# Interface mutations in a nanobody designed against a cytochrome c domain-containing protein

The target is a cytochrome c domain-containing protein.

Target sequence: MRQLLASLAITLGAVGTVHADMQSDADAAAGKEKAQACAACHGPTGVGIGPIFPNLAGQHAPYLARQIIDIRDGDRAVPQMVGQLDDYTDQDAWNVAAWFASQEPVVGQADPDQQLLERGKELYRAGDLAKGVPACSACHSPNGGGIGSAGYPALSGQHAEYIVTSLQAFAAGDRSNDLNGMMSDIASRMSDEDMEAVGNYVQGLH

Starting nanobody, numbered sequentially along the chain: EVQLVESGGGVVQPGGSLRLSCVASRIDISKEVMAWYRQTPGNQRDWLATINDEGSTYYADSVKGRFTVSRDNAKNTVYLQMNSLRPEDTALYYCRDLLGNYWGQGTLVTVSS

Predicted structure:
Amino acid sequence: MRQLLASLAITLGAVGTVHADMQSDADAAAGKEKAQACAACHGPTGVGIGPIFPNLAGQHAPYLARQIIDIRDGDRAVPQMVGQLDDYTDQDAWNVAAWFASQEPVVGQADPDQQLLERGKELYRAGDLAKGVPACSACHSPNGGGIGSAGYPALSGQHAEYIVTSLQAFAAGDRSNDLNGMMSDIASRMSDEDMEAVGNYVQGLH
Amino acid sequence: EVQLVESGGGVVQPGGSLRLSCVASRIDISKEVMAWYRQTPGNQRDWLATINDEGSTYYADSVKGRFTVSRDNAKNTVYLQMNSLRPEDTALYYCRDLLGNYWGQGTLVTVSS
Repeated sequence: MRQLLASLAITLGAVGTVHADMQSDADAAAGKEKAQACAACHGPTGVGIGPIFPNLAGQHAPYLARQIIDIRDGDRAVPQMVGQLDDYTDQDAWNVAAWFASQEPVVGQADPDQQLLERGKELYRAGDLAKGVPACSACHSPNGGGIGSAGYPALSGQHAEYIVTSLQAFAAGDRSNDLNGMMSDIASRMSDEDMEAVGNYVQGLH
Repeated sequence: EVQLVESGGGVVQPGGSLRLSCVASRIDISKEVMAWYRQTPGNQRDWLATINDEGSTYYADSVKGRFTVSRDNAKNTVYLQMNSLRPEDTALYYCRDLLGNYWGQGTLVTVSS
């Protein structure tokens, strides 16, 4: 009964993987400096200056950093941003993301049309079983705050037109940087009227 | 085809003023978001100022207080008033329609000491 006591020679714990955690290393002040060009479309604090330019203020840093990197690398096509991010390092993207994430979120308003609001609320909270559209709140949360650690963006207060054009781009395959095709599949099941209704609802959601 | 044509560039002494114009054709700027950029050789275009369709204006820190963007929708024209010019303001100045992503060809401003 003299057994192998040598099984614990695993020194894996001694080999530290040295990873810079780009989020924890993010420098929002450096991000503000790098982000001056963003103000042309997104305003000085991330409040979009027109309805197709998304609000960035208060958006989750992991989502923002990924979008900056995806746009830089061509994985998300945004013609207005072509060339704007060419000199960004990955840490620059996280620094800028931290800057905008630290800004005060936008509180928006929905069009008060009762039918439009009720349809948008229905889609957002319960989806549409007949179309196979899941509840948007399952990932984006009931108040539209998203889930930063999961990479699900906040939608509350976002411009309705930006939401509609994003859903249309996902449905058409013009935007395909979604994880496992999740938003593309959902959007492909929605009508234009559904997109308008949910876009309106989230613009007033808080 | 949408065209943006800048004019009003030239040579000016430090401390001087210039007014740039950007005349648009085949697009109604009253519904557009318009911006000014500048470019020095070997560098990317730097954003300077934006004016939205409601008349709200936004400025880069480097020009705030010295430059003023304005629009005249009846003339389909955007302006950049540049005051207190410095040698570092020497650049090619571009007008841009942000929504349509159209650029002008640029007008040269030289501030010579």

All structures here are computed, and every effect on binding is a prediction that has not been tested by experiment.

## T50M

Thr50, in CDR2 of the binder, hydrogen-bonds to the backbone of target Ala40 and packs against target Ile49. T50M replaces it with methionine, which amounts to a large loss for predicted binding.

The mutant cannot be placed on the target with confidence, so its contacts are unknown. Methionine has no hydroxyl to form the hydrogen bond, and its longer chain may not fit the space that threonine occupies. The starting design remains the parent sequence.

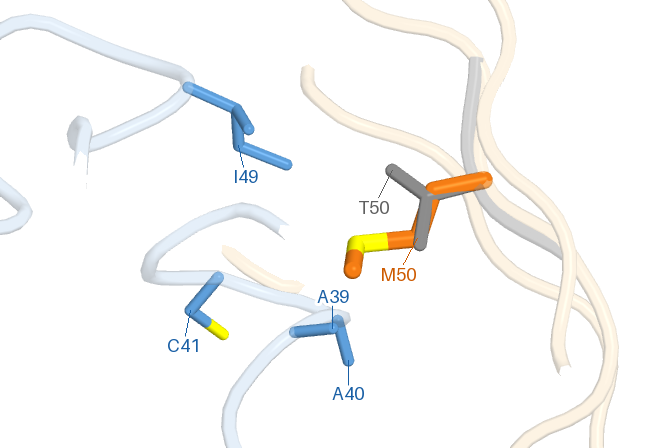
T50M laid onto the parent's pose near target Ala40, Cys41 and Ile49, with the old side chain gray, the new one orange and target residues blue. Throughout, dashed lines are the polar contacts of just the one model drawn; the text counts only contacts that most of the models share.

## L98M

Leu98, in the binder's CDR3, packs against target Cys41 and Phe53. Carrying L98M, the binder is impaired in predicted binding relative to the parent sequence, and the mutation is dropped.

Again no reliable pose emerges. Methionine is hydrophobic like leucine but unbranched and more flexible, which suggests that this site depends on shape as well as nonpolar character.

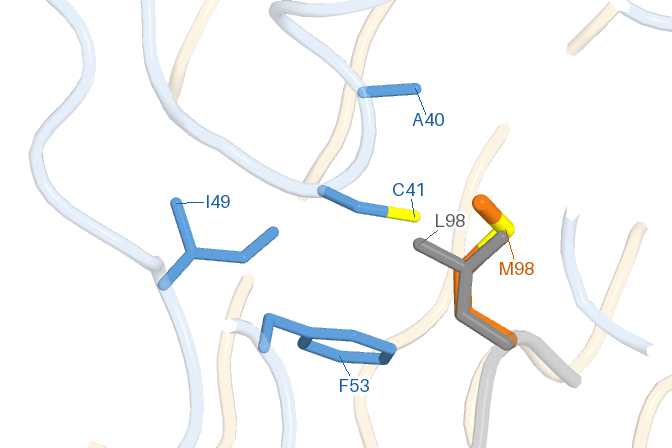
L98M beside target Ala40, Cys41, Ile49 and Phe53.

## R96E

Binder Arg96, also in CDR3, donates a hydrogen bond to the backbone of target Gln80. R96E reverses its charge. The mutant shows sharply reduced binding in the model and is set aside.

Its position on the target is uncertain. Glutamate is shorter than arginine and, when charged, cannot donate to a backbone carbonyl. The missing bond may be responsible, although the change in charge could matter in its own right.

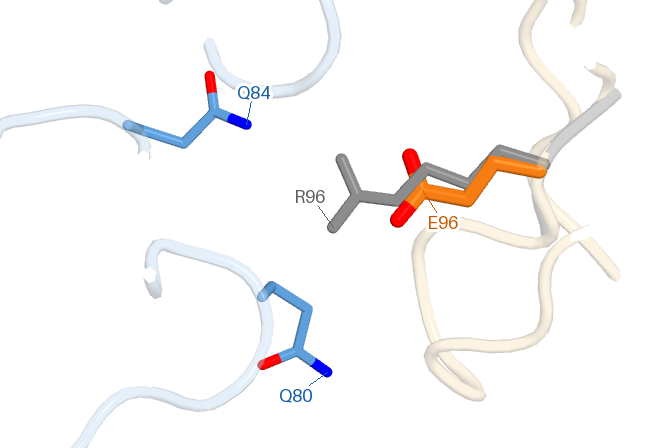
R96E superimposed on the parent's pose, with target Gln80 and Gln84.

## Y58I

Tyr58, in the binder's CDR2, rests on target Pro44 and Ile49. Y58I exchanges its aromatic ring for a compact, branched side chain. In the calculation, the mutation appears to boost binding, and it enters the parent sequence.

Ile58 packs against target Ile49 alone in this model, while binder Asn52 gains a contact with that same residue. The smaller side chain may let CDR2 settle more closely around Ile49, so that part of the benefit comes through a neighboring position.

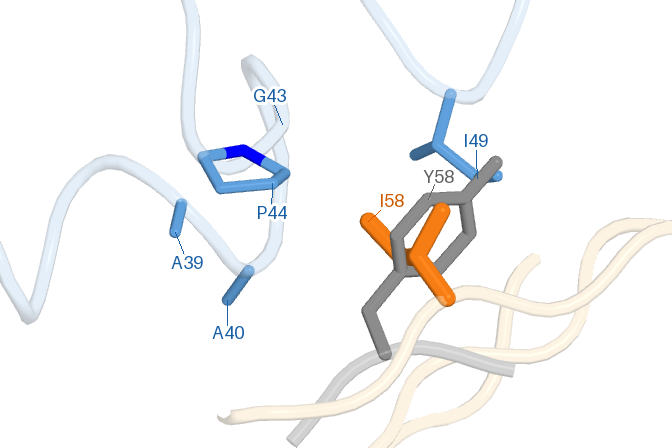
Y58I near target Gly43, Pro44 and Ile49.

## L98I

L98I moves the branch of binder Leu98, which lies against target Cys41 and Phe53, one carbon closer to the backbone. The result is a predicted loss for binding, and leucine stays.

Ile98 touches the same two residues, so the contacts do not explain the decline. The isomers may simply differ in how comfortably they fit.

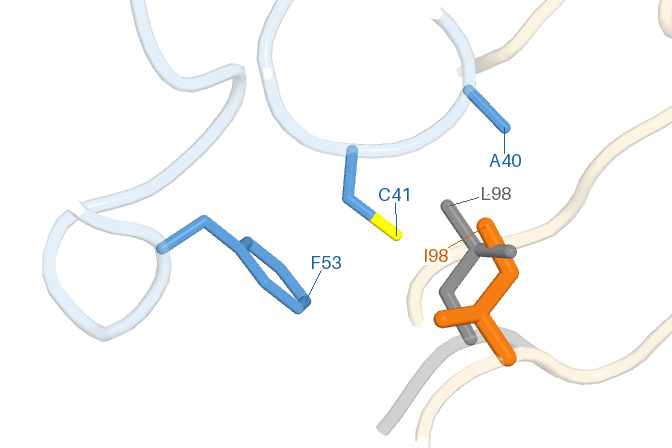
L98I with target Ala40, Cys41 and Phe53.

## V33I

In the current parent, Val33 of the binder's CDR1 packs only against target Phe53. V33I lengthens it by one carbon. With this mutation the binder is improved in predicted binding, and Ile33 joins Ile58 in the parent sequence.

Ile33 reaches both Ile49 and Phe53 on the target. The added methyl group probably fills space between these hydrophobic side chains while preserving valine's branch next to the backbone.

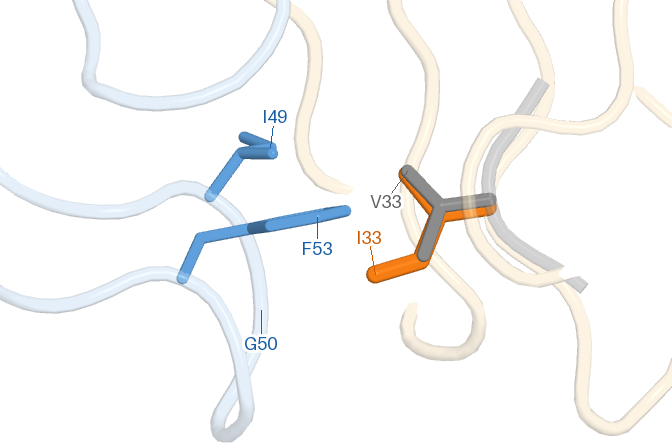
V33I alongside target Ile49, Gly50 and Phe53.

## T50A

T50A shortens binder Thr50, removing the hydroxyl that bonds to the backbone of target Ala40 and the methyl group available for packing on target Ile49. The mutant shows reduced binding in the model and is not retained.

Ala50 only grazes those two residues. Since both a longer and a shorter replacement fare worse, threonine's combination of a hydroxyl and modest bulk seems well matched to the site.

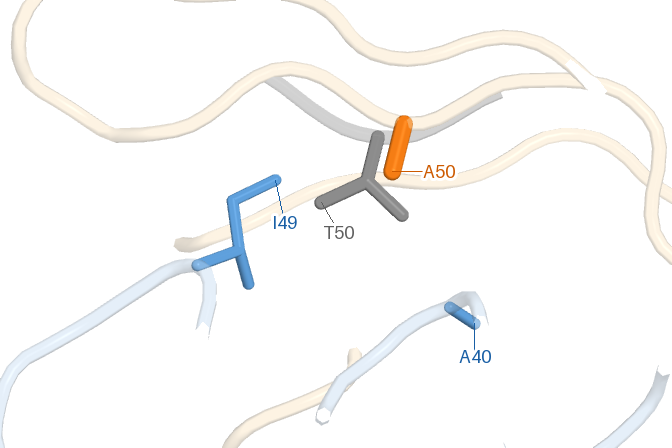
T50A next to target Ala40 and Ile49.

## I58M

Binder Ile58 now contacts both Pro44 and Ile49 of the target. I58M substitutes an unbranched chain. According to the model, this appears to compromise binding severely, so isoleucine is kept.

Met58 still touches target Ile49 but trades Pro44 for Gly43. Binder Asn52 also loses a hydrogen bond that it makes to the Ile49 backbone in the parent. A flexible side chain at position 58 may be less able to support the surrounding CDR2 contacts.

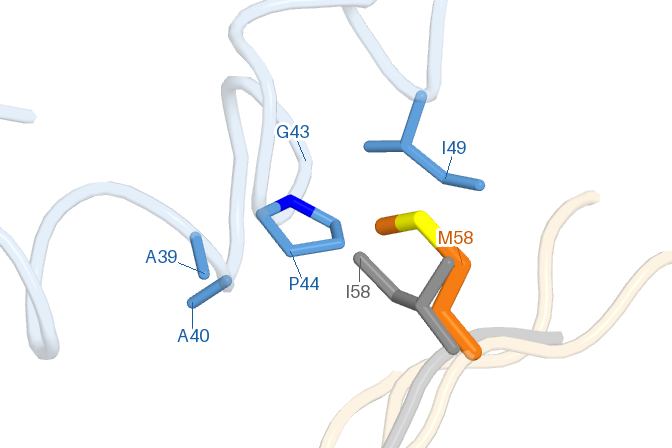
I58M among target Ala40, Gly43, Pro44 and Ile49.

## L98P

L98P places a proline in the binder's CDR3, where leucine packs against target Cys41 and Phe53. It counts as a loss for predicted binding and is discarded.

The binder shifts on the target, and Pro98 meets Ala40 instead. Binder Trp47 gains packing on target Pro44, binder Thr50 packs on Ala40, and binder Arg96 bonds to target Gln84. However, both Arg96 and Leu99 of the binder lose their hydrogen bonds to target Gln80. Proline's short, rigid ring probably alters how the loop sits, and the new contacts do not appear to compensate.

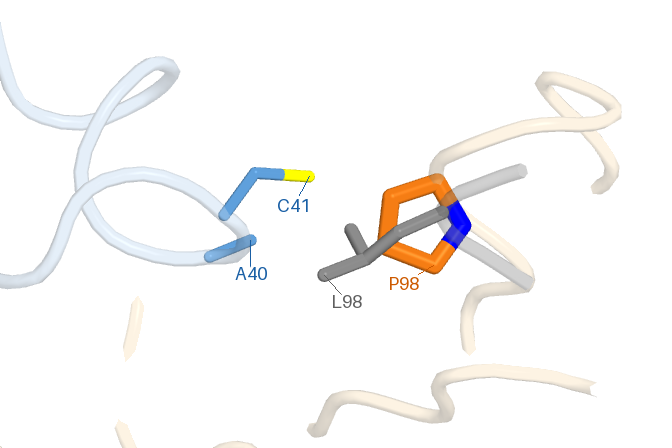
L98P near target Ala40 and Cys41, with the parent binder laid onto the new pose.

## L98I

Isoleucine is now tested at position 98 in a parent that contains Ile33, with binder Leu98 still resting on target Cys41 and Phe53. Carrying L98I, this binder is greatly impaired in predicted binding, and the parent sequence stands.

Ile98 keeps Cys41 but loses Phe53, and the backbone hydrogen bond from binder Leu99 to target Gln80 disappears. Branching close to the backbone may disturb the adjoining part of CDR3.

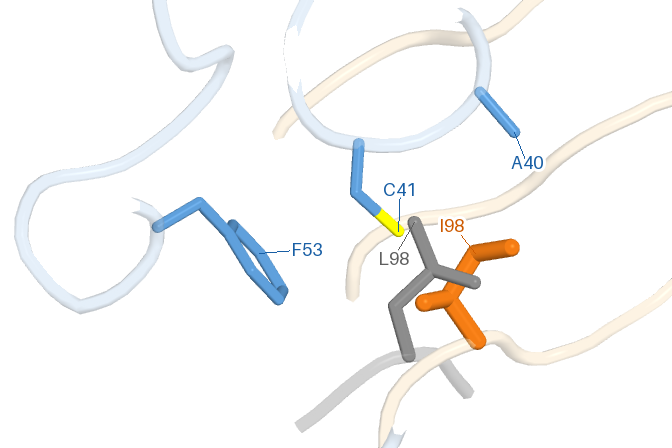
L98I in the Ile33 background, with target Ala40, Cys41 and Phe53.

## I58Y

I58Y restores the original tyrosine where binder Ile58 packs against target Pro44 and Ile49. The mutant shows weaker predicted binding, so the reversion is not adopted.

Tyr58 touches both target residues, but binder Asn52 no longer packs against Ile49. This mirrors Y58I and supports the inference that the ring hinders a neighboring contact even while making its own.

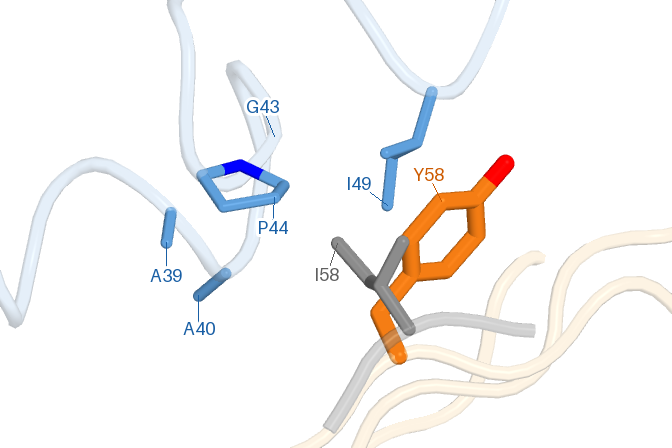
I58Y beside target Gly43, Pro44 and Ile49.

## L99I

Leu99, in the binder's CDR3, packs against target Ile52 and Phe53, and its backbone hydrogen-bonds to target Gln80. In the calculation, L99I appears to strengthen binding. It is carried forward with Ile33 and Ile58.

Ile99 retains the Ile52 contact and the hydrogen bond but gives up Phe53, so additional contacts cannot account for the gain. Isoleucine might fit more closely against Ile52 or favor a useful loop conformation.

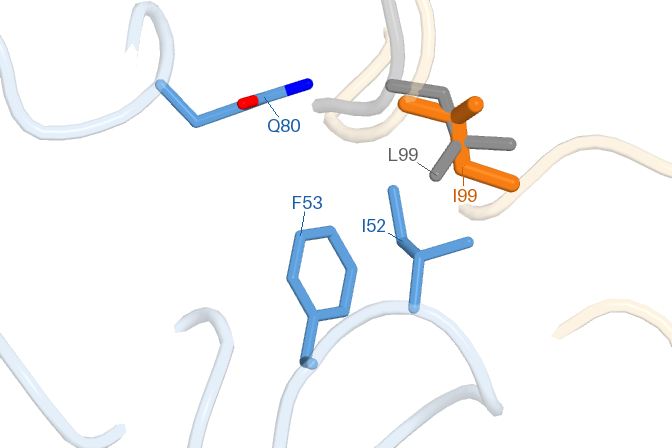
L99I with target Ile52, Phe53 and Gln80.

## L98I

With isoleucine now at position 99, L98I again replaces the binder leucine that contacts target Cys41 and Phe53. The prediction is a large loss for binding, and Leu98 is retained.

Ile98 keeps both partners and adds target Ala40, which offers no explanation for the drop. Isoleucine has fared worse here in three backgrounds with different contact patterns, pointing to a preference for leucine's shape.

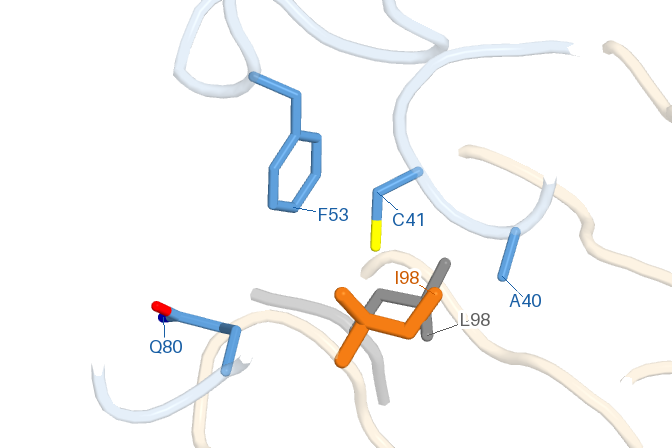
L98I in the Ile99 background, near target Ala40, Cys41, Phe53 and Gln80.

## I33L

Binder Ile33 spans target Ile49 and Phe53. With its isomer in place, the I33L mutant is impaired in predicted binding relative to the parent sequence and is not kept.

Leu33 touches the same pair, but CDR2 loses contacts. Binder Thr50 and Ile58 no longer pack against target Ile49, and binder Asn52 loses its hydrogen bond to that residue's backbone. Leucine's more distant branch may hold Ile49 away from these partners.

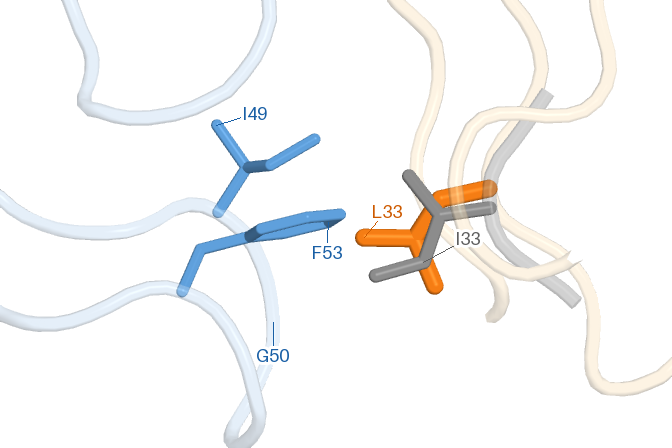
I33L next to target Ile49, Gly50 and Phe53.

## N101R

Asn101, in the binder's CDR3, makes only glancing contact with target Pro79 in the current parent. N101R introduces a long, positively charged side chain. The mutant shows reduced binding in the model, and asparagine remains.

Arg101 hydrogen-bonds to the Pro79 backbone and packs against target Pro79 and Gln80. Meanwhile, the backbone of binder Ile99 loses its bond to Gln80. Accommodating the larger residue may cost the loop more than the added contacts provide.

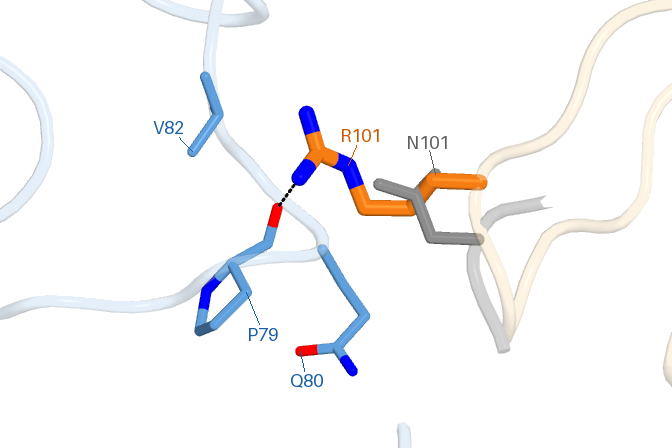
N101R near target Pro79, Gln80 and Val82.

## I58F

I58F puts an aromatic ring without a hydroxyl in place of binder Ile58, which lies against target Pro44 and Ile49. The mutation appears to compromise computed binding and is left out.

Phe58 contacts only Ile49, and binder Asn52 loses its packing on that residue, just as it does with tyrosine. The common feature is the bulky ring, making tyrosine's hydroxyl an unlikely cause of the penalty.

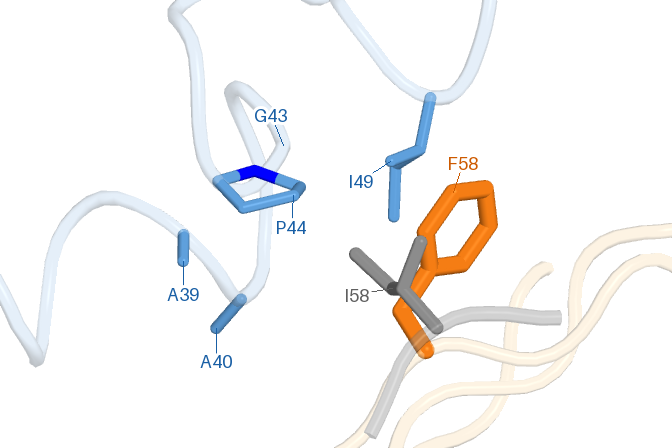
I58F with target Gly43, Pro44 and Ile49.

## N101H

N101H replaces binder Asn101, which just brushes target Pro79, with histidine. This is a loss for predicted binding, and the parent sequence is unchanged.

Like arginine, His101 bonds to the Pro79 backbone and packs against target Pro79 and Gln80. Here the Ile99 hydrogen bond survives, so its loss cannot explain both results. The contacts leave the cause open, although both replacements are larger than asparagine.

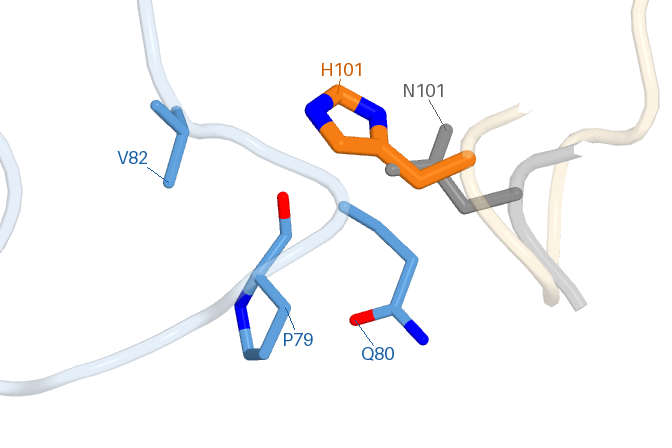
N101H beside target Pro79, Gln80 and Val82.

## I99Y

Binder Ile99 packs against target Ile52 and bonds through its backbone to target Gln80. Carrying I99Y, the binder is essentially unchanged in predicted binding, and Ile99 stays.

Tyr99 preserves both interactions and adds packing on target Phe53. The site evidently has room for a ring. As with leucine at this position, however, reaching Phe53 brings no net advantage over isoleucine.

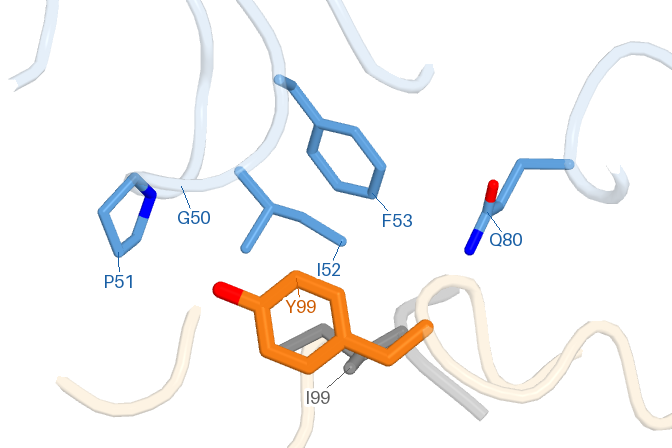
I99Y among target Pro51, Ile52, Phe53 and Gln80.

## The resulting design

The best design carries V33I+Y58I+L99I. Its predicted binding is far better than that of the starting nanobody, and its interface is modeled with moderate confidence.

Final sequence: EVQLVESGGGVVQPGGSLRLSCVASRIDISKEIMAWYRQTPGNQRDWLATINDEGSTIYADSVKGRFTVSRDNAKNTVYLQMNSLRPEDTALYYCRDLIGNYWGQGTLVTVSS

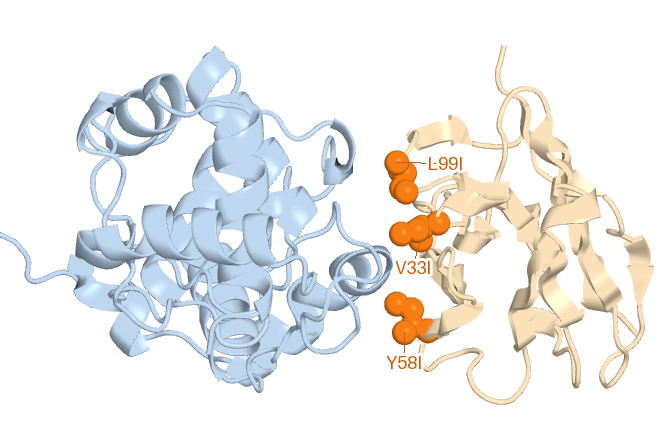
The final complex, with the target pale blue, the binder pale orange and the side chains changed by V33I+Y58I+L99I shown as orange spheres.

## What the target wants from a binder

The predictions favor compact, branched side chains around the target's hydrophobic loop residues Ile49, Ile52 and Phe53. Ile49 is central, contacted by binder Ile33, Thr50, Asn52 and Ile58. Isoleucine is preferred at position 33, where it also reaches Phe53, and at position 58, where it also rests on Pro44. Position 98 favors leucine against target Cys41 and Phe53. Position 99 favors isoleucine against target Ile52, with tyrosine about equal.

Hydrogen bonds accompany this packing. Binder Thr50 bonds to the backbone of target Ala40, binder Asn52 to the backbone of target Ile49, and the backbone of binder residue 99 to target Gln80. Framework Trp47 covers target Ala39 and Ala40, although neither it nor Asn52 was mutated. Arginine is favored over glutamate at binder position 96, even though it is not among the final model's contacts.

The models argue against methionine or alanine at binder position 50, aromatic rings or methionine at 58, and methionine, isoleucine or proline at 98. They also disfavor leucine at 33 and arginine or histidine at 101. Across this surface, the predictions favor a side chain whose shape preserves its neighbors' interactions over one that merely touches more of the target.